# A nanobody against a GNAT-family acyltransferase

A histidine sat on one strand of our target's binding site, with glutamates, aspartates and several aromatic rings around it. That target was a predicted GNAT-family N-acyltransferase from Eubacteriales, possibly a single domain of the protein.

Target sequence: MFEFKITDTATDDSKFIRFTVFCDEQGVQKSHEIDELDDNKEAKHIVMYDNGKPIATSRFYKEHGDTWHAGRIAVLKEYRGTGCGRKVLEKAEEEMKKLGAKESFISAQTQAQGFYEALGYKAYGDVYPEEDIPHIAMKKEL

Starting nanobody: EVQLVESGGGVVQPGGSLRLSCVASRITYSLSEMAWYRQTPGNQRDWLATIGKFGRTNYADSVKGRFTVSRDNAKNTVYLQMNSLRPEDTALYYCRDIVTDYWGQGTLVTVSS

The predicted pose of the binder on its target:
Amino acid sequence: MFEFKITDTATDDSKFIRFTVFCDEQGVQKSHEIDELDDNKEAKHIVMYDNGKPIATSRFYKEHGDTWHAGRIAVLKEYRGTGCGRKVLEKAEEEMKKLGAKESFISAQTQAQGFYEALGYKAYGDVYPEEDIPHIAMKKEL
Amino acid sequence: EVQLVESGGGVVQPGGSLRLSCVASRITYSLSEMAWYRQTPGNQRDWLATIGKFGRTNYADSVKGRFTVSRDNAKNTVYLQMNSLRPEDTALYYCRDIVTDYWGQGTLVTVSS
């Protein structure tokens, strides 16, 4: 049974998933992975649970006008390819809509562009790196 | 209509410094995730640096250690501090709001003795 928890700050569970995926697997330094949004209450943090086990996370905040920014989308390796990434992003989109969002923006790793396109996001503009990983801007009307 | 406006370009000797600024033309427009680019005639724009809304930065290898991007959200302004300038830094410098894909008109930097 999947459950979602939403908090105003990053939790040990959300950080565990982010450290596992972005730091241990992708090589981002832990000090670069944590940022001001993790404790300044400008963002909402989502953790998805499978029978109490934290398995996926996302984070979102108001970016500009009616555009909200989703990111830090991570799924533990054993849960990939099962739709958990879609579910945790769709939960973020639902919550953003409740808060007035009309558009969702993601700074997407280019290797994940196909995943976001399948979920209705469209890429635009030039590629730019973040943490030495190529990214592209993507947005979706909610 | 919102316009991004760069300033601070000019002529400087090699080894010199310049500080570029980027502002929005309307006070109601909040800058989002911002990037600096440069372009020489006949070439594609080169990405230089990005700064997130809450201050996270990334840099191209060609400018690491010489250029620093910063922002003052109260002034709705993003800066590019350029130190140890070289002749190959001569270019038209642009700011871009990544979320809206708005670009400025550019400010020219010339590094020449």

Every structure and every change in binding here came from computation, not measurement. I have numbered residues sequentially along each chain, without an antibody numbering scheme. A script chose the swaps, making each mutant from the running best.

## The CDR1 and CDR3 edges

We began with S32T in CDR1, which was predicted to bind about as well as the starting design. The binder's Ser32 had rested against the target's Glu63, and threonine, a methyl group larger, also reached His64. The binder's Lys53 gained a salt bridge to Glu63, while its Phe54 lost touch with the target's Tyr61. These changes may have cancelled out, and serine stayed.

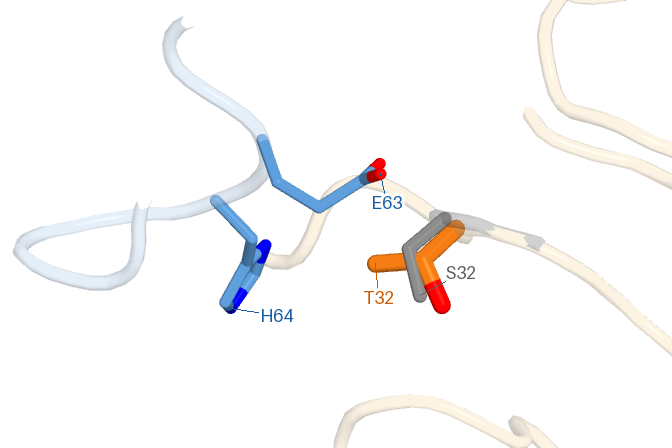
S32T beside the target's Glu63 and His64, with the old side chain gray, the new one orange and target residues blue. Throughout, dashed lines are the polar contacts of just the one model drawn; some don't hold up in repeat predictions, and the text doesn't count them.

The D101T mutant, in CDR3, was predicted to bind better. Aspartate had lain against the target's Tyr124, and threonine touched Gly125 as well. The binder's framework Tyr37 gained a hydrogen bond to the backbone of the target's Pro129, although its Ser30 lost one to His64. Shedding a negative charge near an acidic surface plausibly helped. This became the running best.

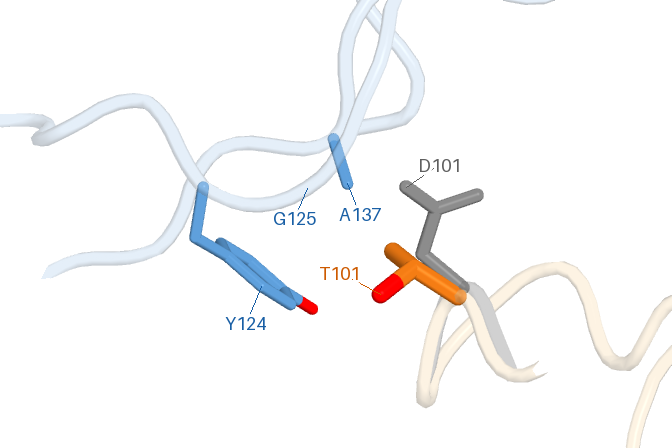
D101T with the target's Tyr124, Gly125 and Ala137, the old binder laid onto the new pose.

For Y29N/R56L, the computed affinity showed no real departure from the running best. In CDR1, asparagine kept the contact that Tyr29 had made with the target's His64. In CDR2, Arg56 had hydrogen-bonded to the target's backbone at Ser31 and Ile34, whereas leucine nestled against Asp35, Glu36 and Leu37. Packing may have made up for the lost polar bonds. Neither swap was kept.

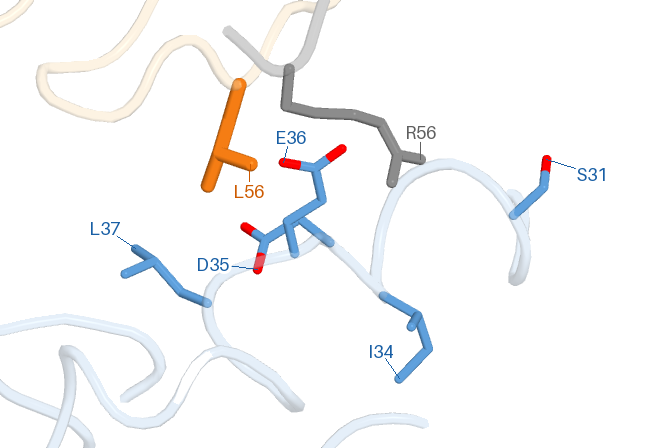
R56L with the target's Ser31, Ile34, Asp35, Glu36 and Leu37.

All told, T100F was expected to bind far more weakly. The binder's Thr100, in CDR3, had only grazed the target's Tyr124, and with phenylalanine there the complex could not be placed reliably. So slight a contact did not explain the loss, though the ring may have been too bulky for the loop's fit.

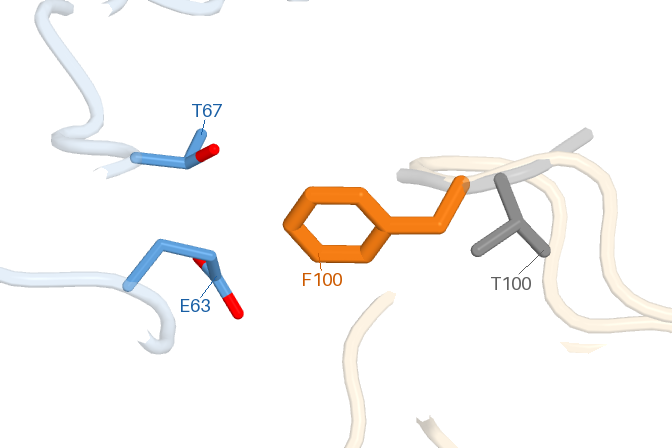
T100F near the target's Glu63 and Thr67.

T101H came out with a predicted loss in affinity. Histidine touched the target's Tyr124 and Gly125 just as threonine had, but the binder's Tyr37 and Arg56 lost hydrogen bonds to the target's backbone. I would infer that the larger side chain nudged the binder out of place. Threonine stayed.

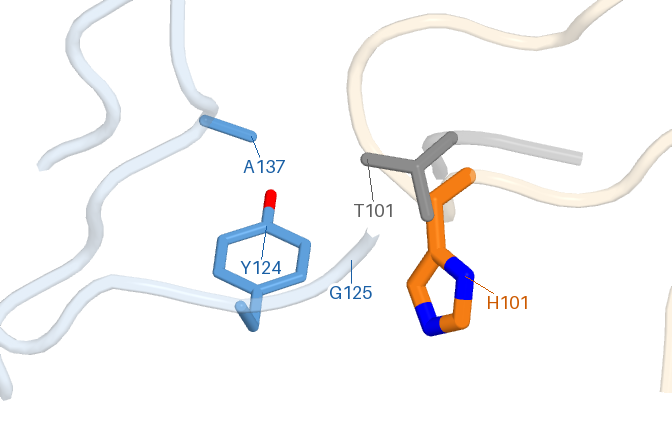
T101H with the target's Tyr124, Gly125 and Ala137.

## Across the three loops

The modelled interaction of S32R/R96G lost a great deal of strength. The binder's Ser32 had touched the target's Glu63, while Arg96 in CDR3 had formed a salt bridge with Asp126 and leaned on Tyr128. No dependable pose emerged. Glycine could make no such bridge, and arginine might have crowded position 32, but either swap could have been responsible.

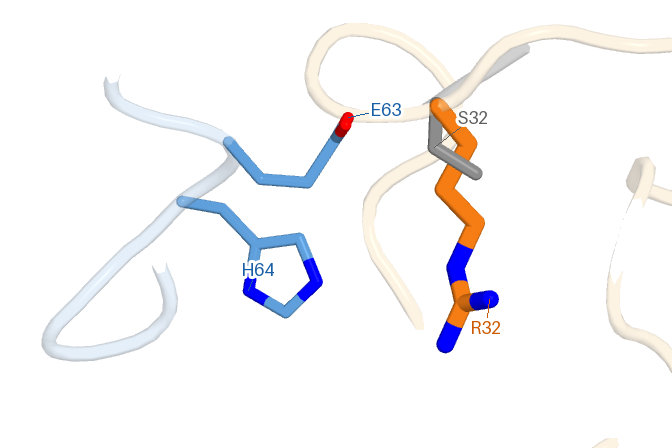
S32R near the target's Glu63 and His64, the mutant laid onto the earlier pose.

Versus the running best, F54R/V99T was predicted to be much the weaker binder. Phe54 in CDR2 had sat against the target's Glu36, Leu37, Glu42 and Tyr61. Val99 in CDR3 had touched Glu63 and Phe105, its backbone bonding to Tyr124. Both swaps put polar groups where nonpolar ones had packed, and the binding geometry became uncertain. Their effects could not be separated.

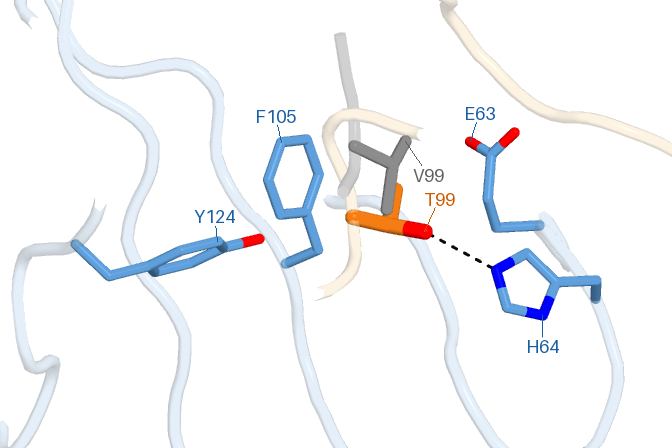
V99T with the target's Glu63, His64, Phe105 and Tyr124.

The Y29D mutant was expected to bind about as well as the running best. Aspartate preserved the contact with the target's His64 and added a hydrogen bond to the backbone of Gly65, while the binder's Arg56 lost its bond to Ser31. Position 29 apparently did not need a ring, but with no gain, tyrosine remained.

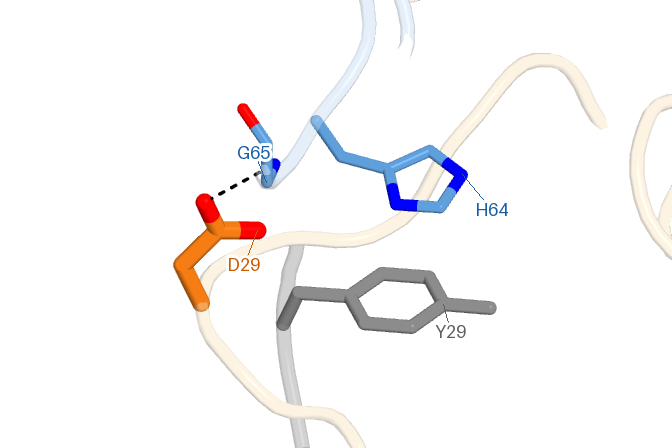
Y29D beside the target's His64 and Gly65.

For R56E/R96N, the affinity prediction was a steep decline. The binder's Arg56 had lain along the target's Asp35 and Glu36, and its Arg96 had paired with Asp126. Removing both positive charges and adding a negative one left no trustworthy pose. That seemed a poor match for an acidic site, although neither swap was tested alone.

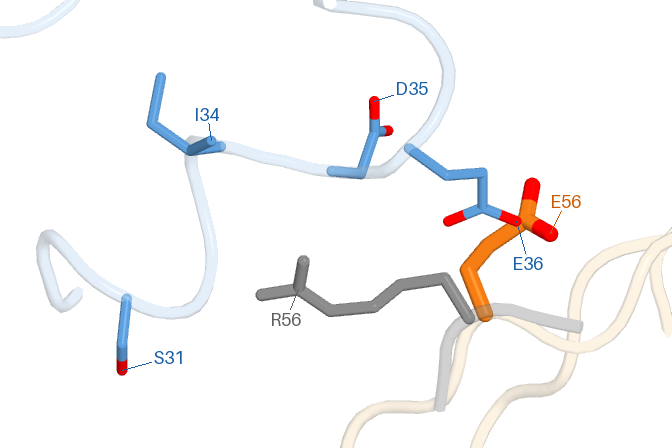
R56E near the target's Ser31, Ile34, Asp35 and Glu36, the mutant laid onto the earlier pose.

F54N was, on the whole, computed to bind far more weakly, and it too lacked a convincing pose. The binder's phenylalanine had covered the target's Leu37 and Tyr61 along with neighboring glutamates. A short, polar asparagine probably could not fill that space. Because this swap came alone, it pointed directly to the importance of position 54.

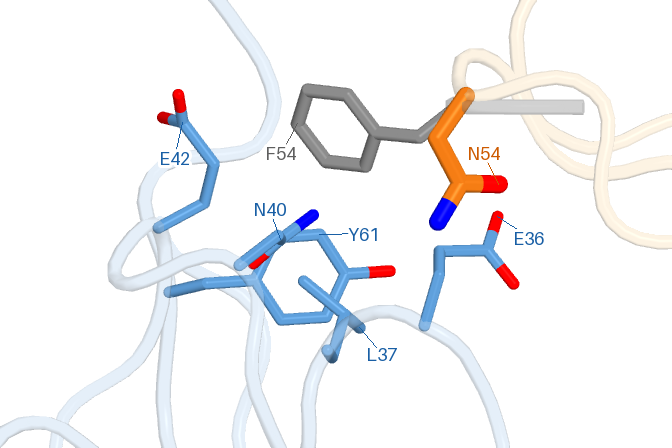
F54N near the target's Glu36, Leu37, Asn40, Glu42 and Tyr61, the mutant laid onto the earlier pose.

## Around the target's Tyr128 and Glu130

E33Y/T101D brought a large predicted gain in affinity. The binder's Glu33, in CDR1, had sat close to the like-charged Glu130 of the target. Tyrosine instead hydrogen-bonded to Glu130 and laid its ring against Phe105 and Tyr128, while the restored Asp101 touched Tyr124 but not Gly125. The pose shifted, and the binder's Ser30 regained its backbone bond to His64 as its Tyr37 left Pro129.

This became the running best. Since T101D undid the earlier swap, the mutant differed from the start only by E33Y, and it was predicted to far outdo that design too. So the tyrosine earned the credit, most likely by replacing repulsion with packing and a hydrogen bond.

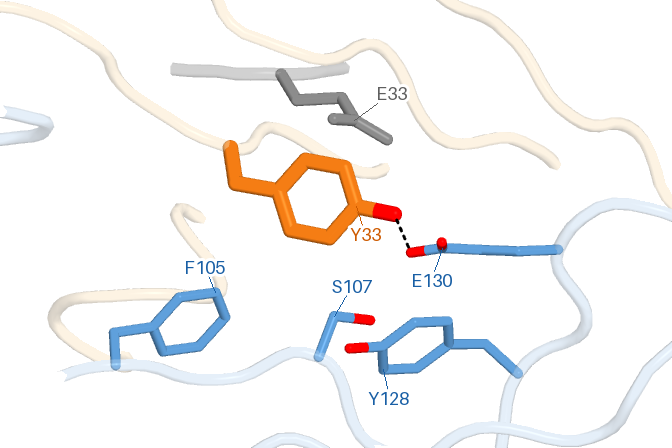
E33Y with the target's Phe105, Ser107, Tyr128 and Glu130.

The modelled interaction of N58D/T100F fell far below that of the new running best. In CDR2, aspartate kept Asn58's contact with the target's Glu130 and its bond to the Glu131 backbone, but brought a like charge near Glu131. Phenylalanine touched His64, as Thr100 now did, and also Thr67, while the binder's Ser32 lost His64. Repulsion, bulk or both could have been at work.

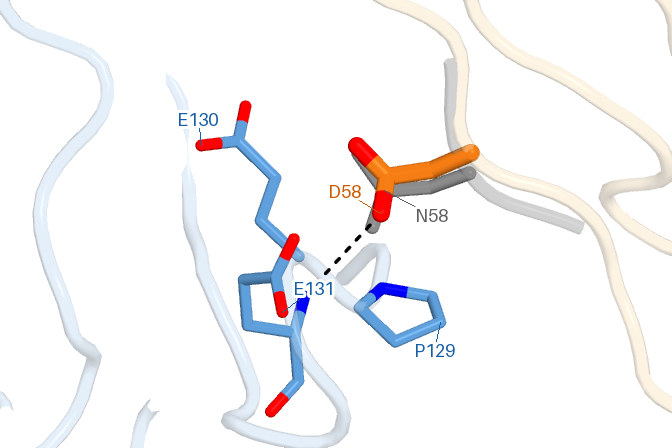
N58D with the target's Pro129, Glu130 and Glu131.

## The faces at the target's Tyr61 and His64

Versus the running best, F54Y was predicted to be an equally good binder. Tyrosine met the target's Leu37, Glu42 and Tyr61, exactly as phenylalanine did in this pose. The ring seemed to be what mattered, with the hydroxyl adding nothing evident. Phenylalanine stayed.

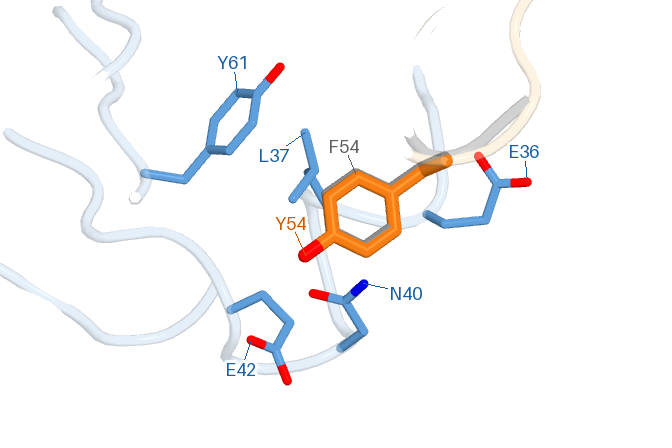
F54Y with the target's Glu36, Leu37, Asn40, Glu42 and Tyr61.

T100F, now made alone on the Tyr33 design, was expected to bind far worse. Phenylalanine kept threonine's contact with the target's His64, but the binder's Ser32 lost His64 and its Tyr33 lost Tyr128. The ring may have pushed CDR1 off its seat. This swap could therefore account for the preceding double mutant's drop, leaving the effect of N58D unknown.

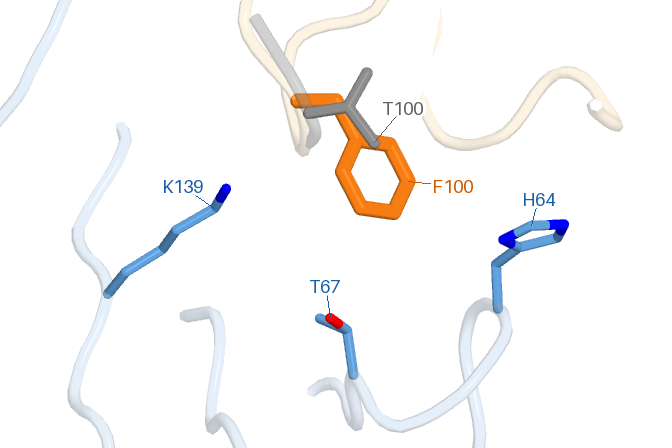
T100F with the target's His64, Thr67 and Lys139.

For S30L/V99Q, the computed affinity declined sharply. The binder's Ser30 had bonded through its backbone to the target's His64, whereas leucine made no lasting contact. Glutamine at 99 retained Glu63, Phe105 and the backbone bond to Tyr124, but gave up valine's packing on Thr67 and its backbone bond to Lys139. Both longer side chains may have fitted poorly, and I could not apportion the loss.

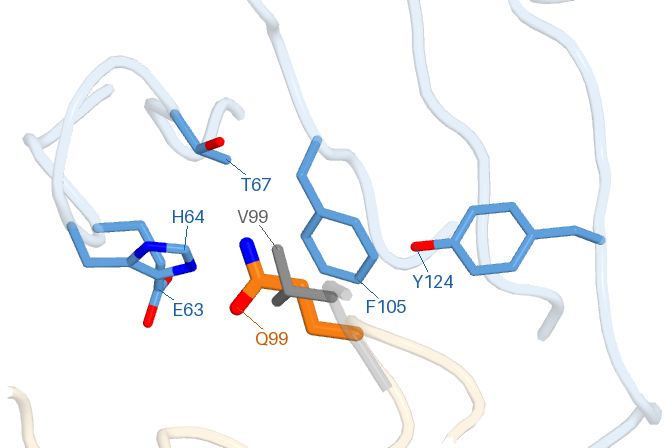
V99Q with the target's Glu63, His64, Thr67, Phe105 and Tyr124.

All told, L31P in CDR1 was predicted to bind much more weakly. Neither leucine nor proline made steady contact with the target, yet the neighboring Ser30 lost its backbone bond to the target's His64. Proline restricts the backbone and has no amide hydrogen, so it probably distorted the loop.

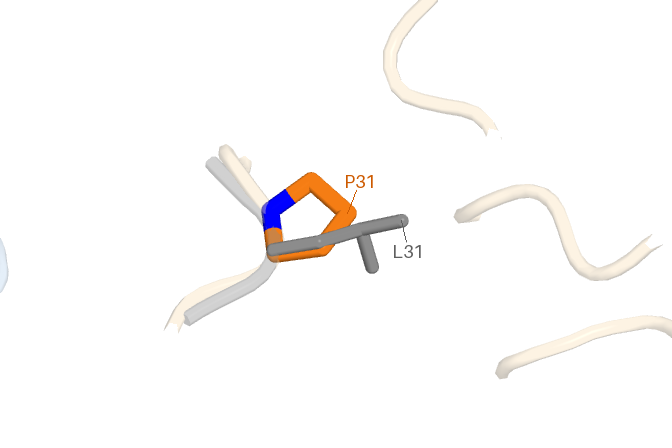
L31P, with no target residue close enough to be drawn.

## What this target wanted

The best design overall was the starting nanobody with E33Y alone. It was predicted to bind far better than the start, with moderate confidence in the modelled interface.

Final nanobody: EVQLVESGGGVVQPGGSLRLSCVASRITYSLSYMAWYRQTPGNQRDWLATIGKFGRTNYADSVKGRFTVSRDNAKNTVYLQMNSLRPEDTALYYCRDIVTDYWGQGTLVTVSS

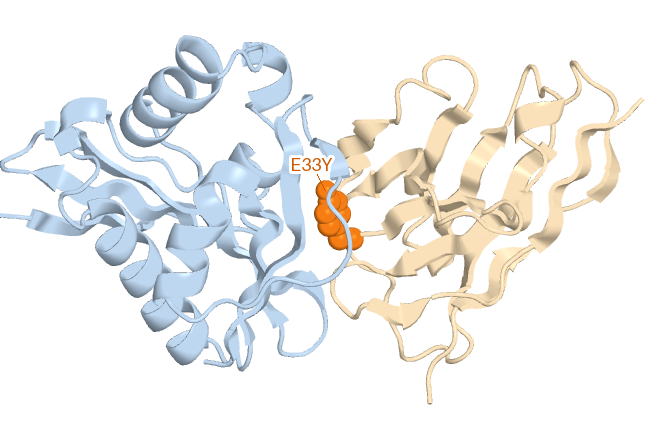
The whole final complex, with the target pale blue, the binder pale orange and the side chain that differs from the start shown as orange spheres.

The predictions favored tyrosine at binder position 33, reaching the target's Phe105, Tyr128 and Glu130, and an aromatic ring at 54, against Leu37 and Tyr61. In CDR3, the binder's Ile98 and Val99 packed against Phe105 and held Tyr124 through their backbones, while Arg96 paired with Asp126. These looked worth keeping, though none was changed alone.

The predictions also favored compact threonine at binder position 100 and a CDR1 shaped to keep Ser30 by the target's His64. Position 29 accepted smaller polar residues, and 32 accepted threonine. Threonine was preferred at 101, but was never tried alongside Tyr33.

They argued against glutamate at 33, asparagine at 54, phenylalanine at 100, histidine at 101 and proline at 31, and, less directly, against making the binder more negative where it faced this acidic surface.